Researcher: The target is nitrogen regulatory protein P-II: MRNPSLIVSIVRKGWGDTVLEASMKAGATGGTVLLGRGVGVNEKDSIFGIPIEPEKEIVLTLTHENQNEVILQEIIRVAELNKPGRGLAFVVPIEKVVGVPHIAGEGPR

The starting minibinder is: SEKEKKKALKKLKKLLEKIKKTGDLDALLKFADKFKEVMEKHFGFESISKNLYSPKSGAVTGESGVFSREKVFEFIAKGFSSLLDQLLQ

Here is the predicted structure of the unmutated complex.
């Protein structure tokens, strides 16, 4: 019923916000989108001529374990994860969440 | 073939271990593409679905709740490690 869980979704460039929105509408507690480009050495376009484009986006969706099937189905549907090259998602059970950043529930502040 | 499946999974595991030492998130996300290709080629969609929905992907405890890029890398890398270990059994 209340066990916290994290859904990690790795999706195509430009699809992170769509996945986040769908997961929130399906009842997720919160979530965030991260760009998938490397954040290692020399994050700019100039790592010795290697093109650095954001190819993937990461969506982290905070859920309760009993929501995972519904939310995963929505993520799979909107991001078309059943198709080649569209990405993947998986569930990571978490024991405890403390000091969660305000993702969508910043309140009046 | 089972031999080719295990060979492909062992190569993924070796690559993941190298990436884990670097902390390079871009490399990890490119690994995700490679991982999915191997799963589709050798295991089919149904196998991917079963493994990706499994709670056996591991548990991660967050004390502060702040998801730094290092913590995100750790979560994703642990998820892949757990999935590969299950598949290699």
């Amino acid at each position: 019923m209340r066990n916290p869980s994290l859904i990690v979704s790795i999706v195509r460039k430009g699809w992170g916000d769509t996945v986040l929105e769908a997961s929130m509408k399906a009842g997720a507690t919160g979530g965030t989108v991260l760009l998938g480009r490397g954040v290692g050495v020399n994050e700019k376009d100039s790592i010795f001529g290697i093109p650095i484009e954001p190819e993937k986006e990461i969506v982290l969706t905070l859920t309760h374990e009993n929501q995972n099937e519904v939310i995963l189905q929505e993520i799979i549907r909107v991001a078309e994860l059943n198709k080649p090259g569209r990405g993947l998602a998986f569930v990571v059970p978490i024991e405890k969440v403390v000091g969660v950043p305000h993702i969508a529930g910043e309140g009046p502040r | 073939s089972e031999k080719e499946k295990k060979k492909a999974l062992k190569k993924l595991k070796k690559l993941l271990e190298k990436i884990k030492k670097t902390g390079d998130l871009d490399a990890l996300l490119k690994f995700a593409d490679k991982f999915k290709e191997v799963m589709e080629k050798h295991f089919g969609f149904e196998s991917i679905s079963k493994n990706l929905y499994s709670p056996k992907s591991g548990a991660v405890t967050g004390e502060s709740g702040v998801f730094s890029r290092e913590k995100v890398f750790e979560f994703i890398a642990k998820g892949f490690s757990s999935l590969l270990d299950q598949l290699l059994q």

Modeller: All structures and outcomes here are computed predictions, without experimental confirmation.

Researcher: Binder E40 rests on target P84, and binder G62 grazes target V98. Could E to F at position 40 with G to I at position 62 boost binding?

Modeller: Yes, a large boost is predicted, making this variant the baseline. F40 keeps that contact, while I62 meets target L6 and I94 and pairs its backbone with K96 and V98. Better strand anchoring may contribute, though neither substitution is isolated.

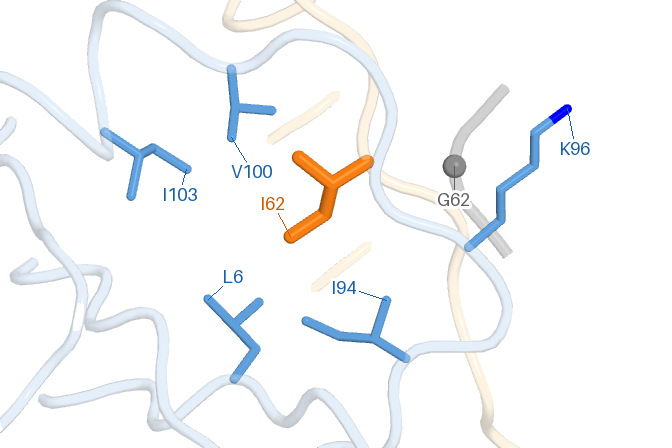
G to I at position 62 near target L6, I94 and K96, with the old side chain gray, the new orange and target residues blue. In every panel, a dashed line is a polar contact in that particular model; the text goes by what most predictions agree on, which may be fewer bonds.

Researcher: Binder F45 touches target L81 and N82, and binder L52 touches target A89, F90 and V91. Is F to K at position 45 with L to F at position 52 expected to increase affinity?

Modeller: No; little change is expected, so the baseline stays. K45 only brushes target N82, and F52 trades target A89 for L88. New packing by binder I48 may offset the losses.

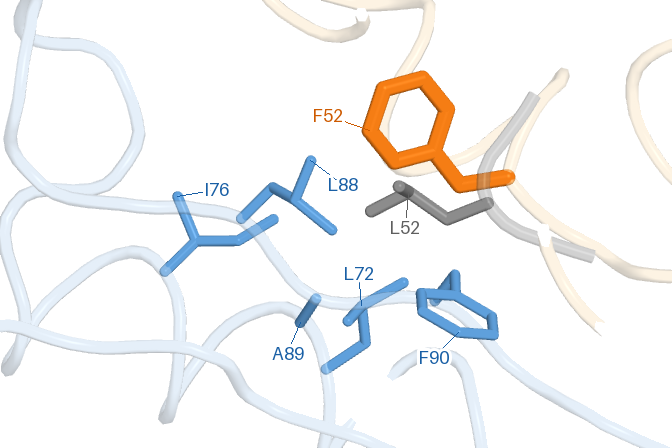
L to F at position 52 near target L88, A89 and F90.

Researcher: Binder Y53 contacts target N68 and V91, while binder V60, E63 and F67 respectively meet target V92, V98 (faintly) and L60. Do Y to R at position 53, V to Y at 60, E to M at 63 and F to Y at 67 leave affinity intact?

Modeller: No, predicted affinity drops. R53 loses target N68, Y67 disengages and the pose shifts, so several changes could share responsibility.

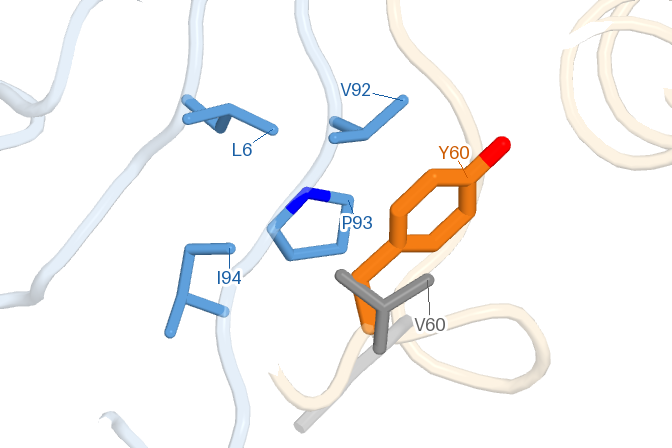
V to Y at position 60 near target V92, P93 and I94.

Researcher: Binder F75, in helix 4, lies against target L6. With F to I at position 75 as the only difference, would binding remain the same?

Modeller: No, it is predicted to increase, and this becomes the baseline. I75 still meets target L6; perhaps a compact, branched side chain fits better than a ring.

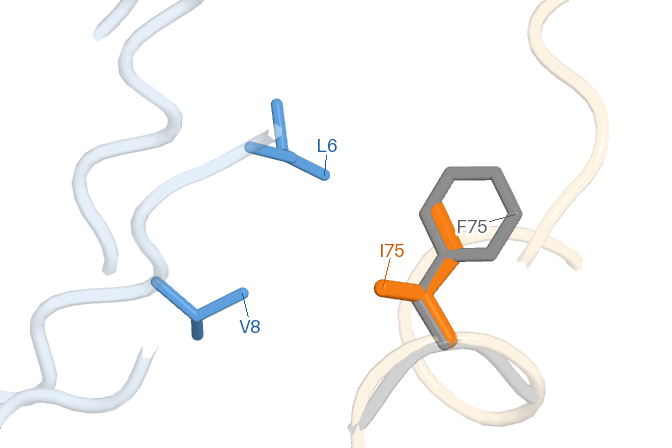
F to I at position 75 near target L6 and V8.

Researcher: Binder Y53 touches target N68, L72 and V91, and binder A59 touches target P93 and E95. Should Y to A at position 53 with A to P at position 59 be avoided?

Modeller: Yes, modelled binding drops. A53 has no lasting contact, P59 only skims target E95, and binder S54 loses its backbone hydrogen bond to target V91, suggesting a loosened loop.

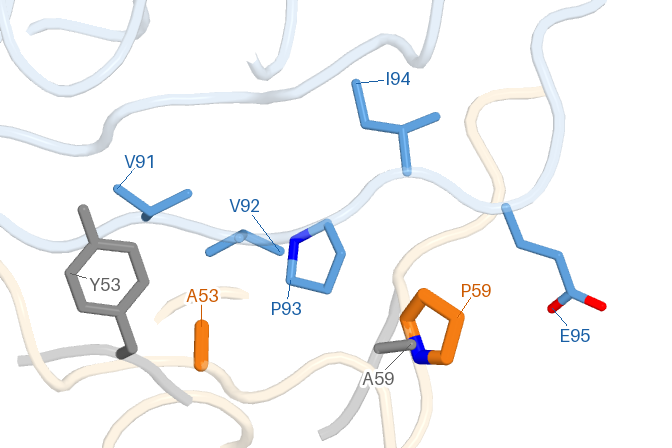
Y to A at position 53 and A to P at 59 near target V91 to E95, with the old binder overlaid on the new pose.

Researcher: Would Y to P at position 53 alone, replacing that same ring, be a gain or a loss?

Modeller: A predicted loss. P53 disengages, and binder L52 and S54 lose their hydrogen bonds to target V91. Proline removes the aromatic packing and probably distorts the backbone.

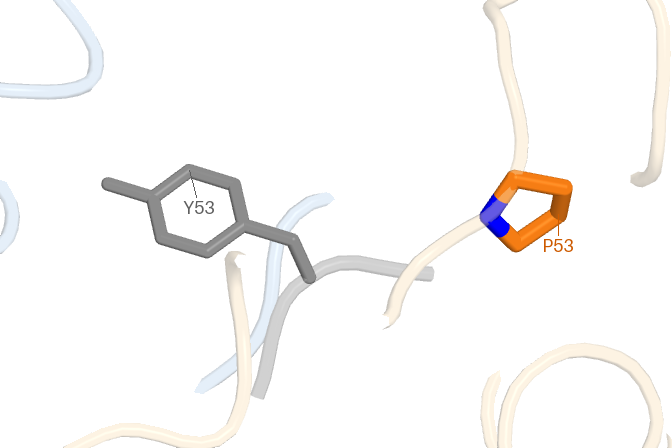
Y to P at position 53, with the old binder overlaid on the new pose.

Researcher: Binder D24 sits in a loop without stable target contact. Could D to T at position 24 boost binding?

Modeller: No, weaker binding is predicted. T24 makes no stable contact either, so the contacts leave this unexplained.

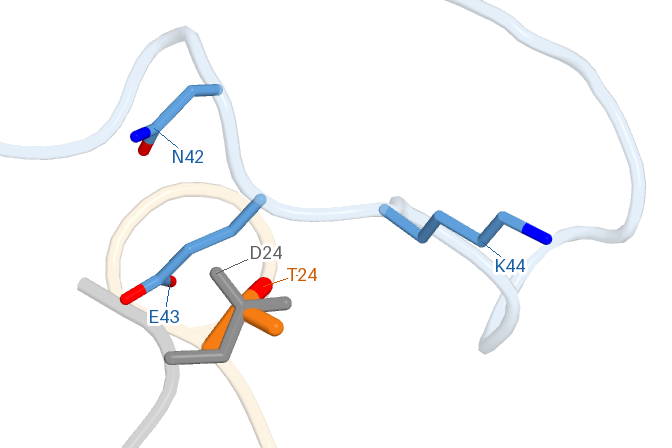
D to T at position 24 near target N42, E43 and K44.

Researcher: Binder D26, S49, Y53 and L83 respectively meet target R37, I76 (faintly), L72 and F90. Are D to Y at position 26, S to A at 49, Y to M at 53 and L to W at 83 expected to increase affinity?

Modeller: No; a decrease is expected. Y26 switches to target E53, A49 disengages, and W83 retains target F90. M53 only grazes target V91, so losing tyrosine may again matter.

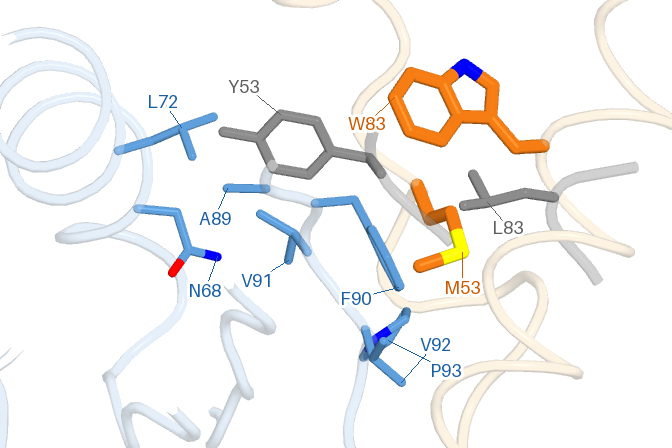
Y to M at position 53 and L to W at 83 near target L72, F90 and V91.

Researcher: Does A to P at position 59 alone, where alanine touches target P93 and E95, leave affinity intact?

Modeller: No, computed affinity drops. P59 meets target P93 and I94, but despite new contacts elsewhere, binder S54 and I62 lose backbone bonds to target V91 and V98. Proline's rigidity may misalign the pairing.

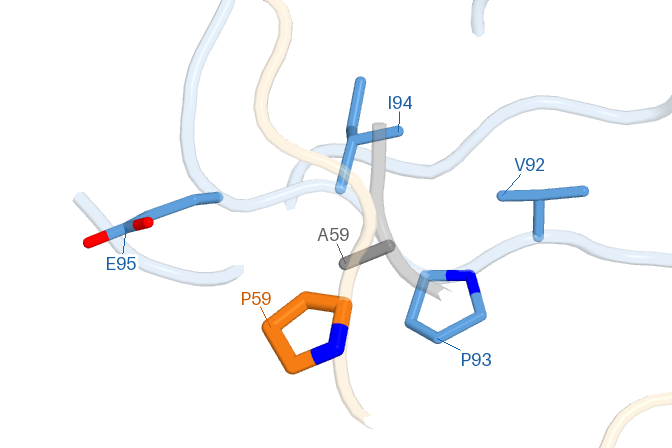
A to P at position 59 near target P93, I94 and E95.

Researcher: Binder S49 and E63 graze target I76 and V98 respectively, binder V60 covers target V92, and binder G65 is free. With S to Y at position 49, V to W at 60, E to Y at 63 and G to Y at 65, would binding remain the same?

Modeller: No, it is predicted to fall sharply. The tyrosines add packing on target residues including L88, V98 and V100, but W60 loses the backbone bond to target P93. So much bulk may strain the fit.

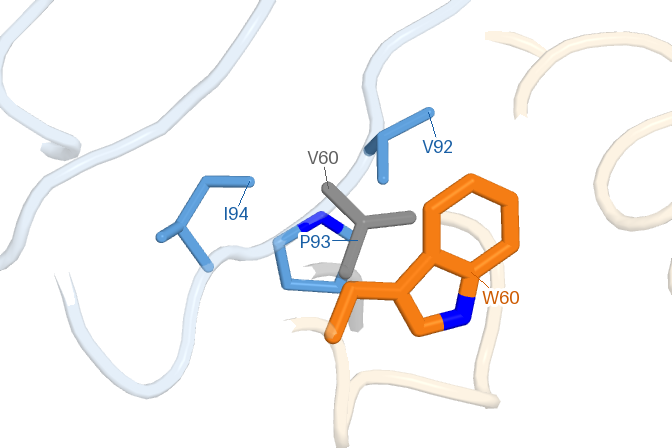
V to W at position 60 near target V92, P93 and I94.

Researcher: Binder K36 hydrogen-bonds to the target backbone at L81, K83 and G87. Binder L52, I62 and F67 lie against target F90, I94 and L60 respectively. Should combining K to T at position 36, L to Q at 52, I to M at 62 and F to A at 67 be avoided?

Modeller: Yes, predicted binding drops steeply. Q52 and M62 keep their partners, but A67 loses target L60. T36 loses lysine's hydrogen bonds, probably because it is too short.

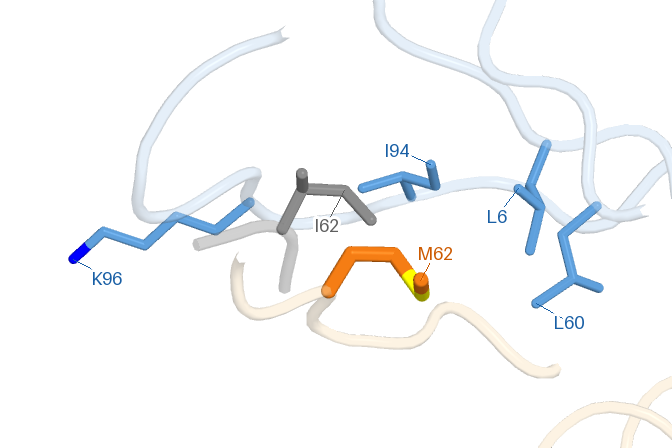
I to M at position 62 near target L6, I94 and K96.

Researcher: Binder A32 skims target I10 and L88, and binder L52 rests on target F90. Would A to Y at position 32 with L to F at position 52 be a gain or a loss?

Modeller: A large predicted loss. Both rings reach target L88, the pose shifts, and binder K36 loses its hydrogen bonds. Since F52 appeared in a neutral variant, crowding by Y32 seems the likelier cause.

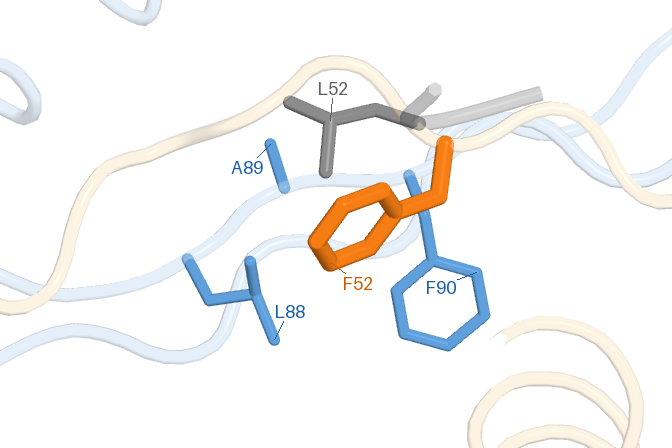
L to F at position 52 near target L88, A89 and F90.

Researcher: Binder T22 is free, binder P55 and V60 lie by target P93, and binder I76 contacts target V8, I10 and I58. Could T to Q at position 22, P to G at 55, V to Y at 60 and I to V at 76 boost binding?

Modeller: No, much weaker binding is predicted. Q22, G55 and Y60 show unchanged contacts, but V76 leaves that hydrophobic patch for target F90. Lost packing and a floppier loop may both contribute.

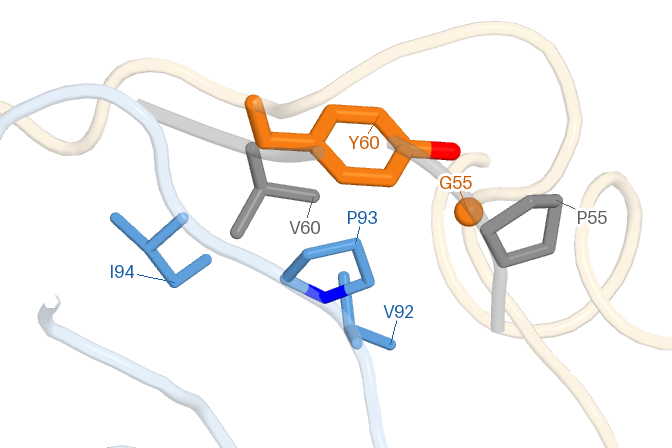
V to Y at position 60 and P to G at 55 near target V92, P93 and I94.

Researcher: Binder K30 is free, while binder F45, S54 and T61 touch target N82, V92 and K96 respectively. Are K to E at position 30, F to P at 45, S to V at 54 and T to E at 61 expected to increase affinity?

Modeller: Yes, an increase is expected, and all four enter the baseline. E30 and P45 graze target K56 and N82, and E61 stays on target K96. V54 spreads across target F90 through P93. Nonpolar packing and complementary charges could both help.

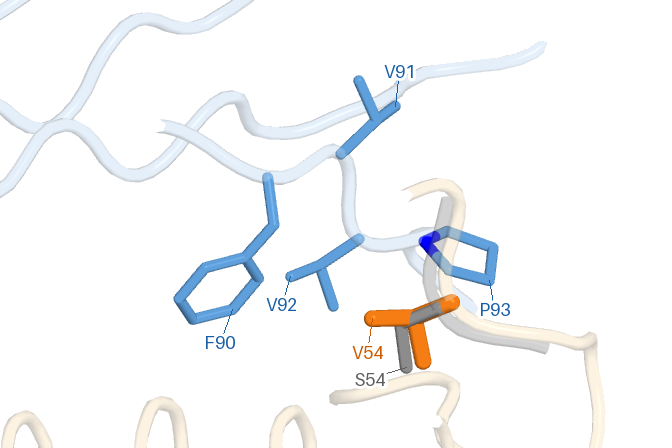
S to V at position 54 near target F90 through P93.

Researcher: With binder V54 on that stretch and binder A59 on target P93 and E95, do V to F at position 54 and A to L at position 59 leave affinity intact?

Modeller: No, modelled affinity drops. L59 adds target I94, but F54 stops packing against target V91 and P93. The loop may lack room for larger residues.

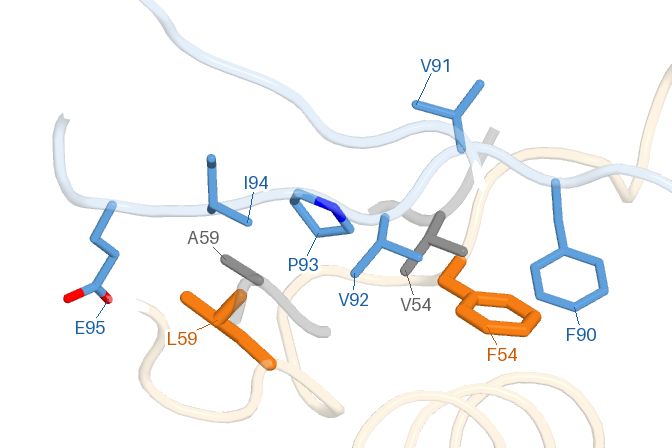
V to F at position 54 and A to L at 59 near target F90 through E95.

Researcher: Binder F40 covers target N82 through P84, and binder V60 covers target V92. With only F to L at position 40 and V to I at position 60, would binding remain the same?

Modeller: Yes, roughly, by prediction, so the baseline stays. L40 merely brushes target N82, while I60 adds target I94; the effects may cancel.

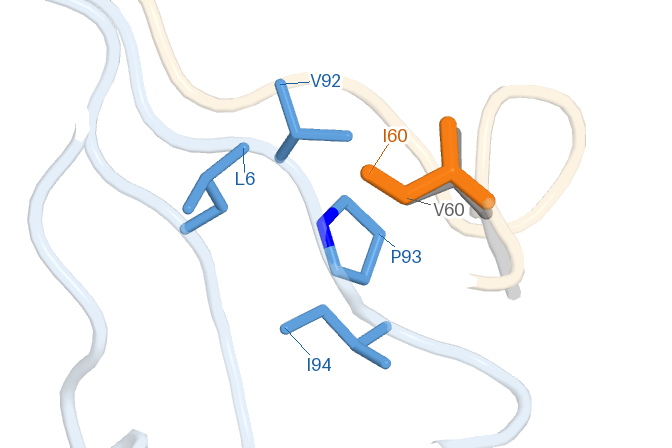
V to I at position 60 near target V92 and I94.

Researcher: Binder S64 pairs its backbone with target V98, and binder I75 meets target L6. Should S to I at position 64 with I to H at position 75 be avoided?

Modeller: Yes, predicted binding drops. I64 adds target L62, V97 and G99, but H75 disengages. Polar histidine probably suits that hydrophobic site poorly.

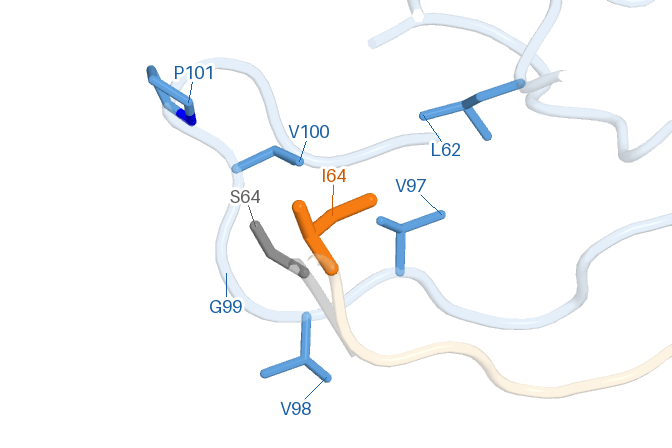
S to I at position 64 near target L62, V97 and G99.

Researcher: Which variant is best overall?

Modeller: The one carrying E30, F40, P45, V54, E61, I62 and I75. It has a confidently modelled interface and is predicted to bind far better than the start: SEKEKKKALKKLKKLLEKIKKTGDLDALLEFADKFKEVMFKHFGPESISKNLYVPKSGAVEIESGVFSREKVFEIIAKGFSSLLDQLLQ

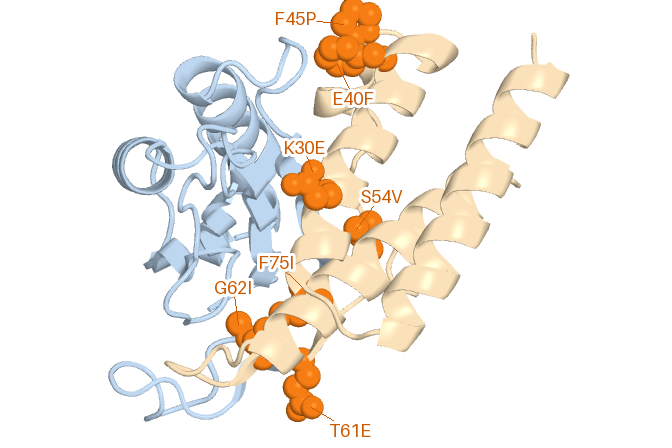
The final complex, with the target pale blue, the binder pale orange and substituted side chains as orange spheres.

Researcher: What does this target want from a binder?

Modeller: The predictions favor backbone pairing along target V91 to V98, supported by branched hydrophobic residues at binder positions 54, 60 and 62 and tyrosine at 53. They favor isoleucines at binder 75 and 76 against target L6, V8, I10 and I58, and lysine at binder 36 reaching the target backbone, with a small residue nearby at 32.

They disfavor proline at binder 53 or 59 and, less certainly because the substitutions came in groups, aromatic bulk at 32, 54 or 60 and a polar residue at 75. Added contacts tend not to pay when existing hydrogen bonds are lost.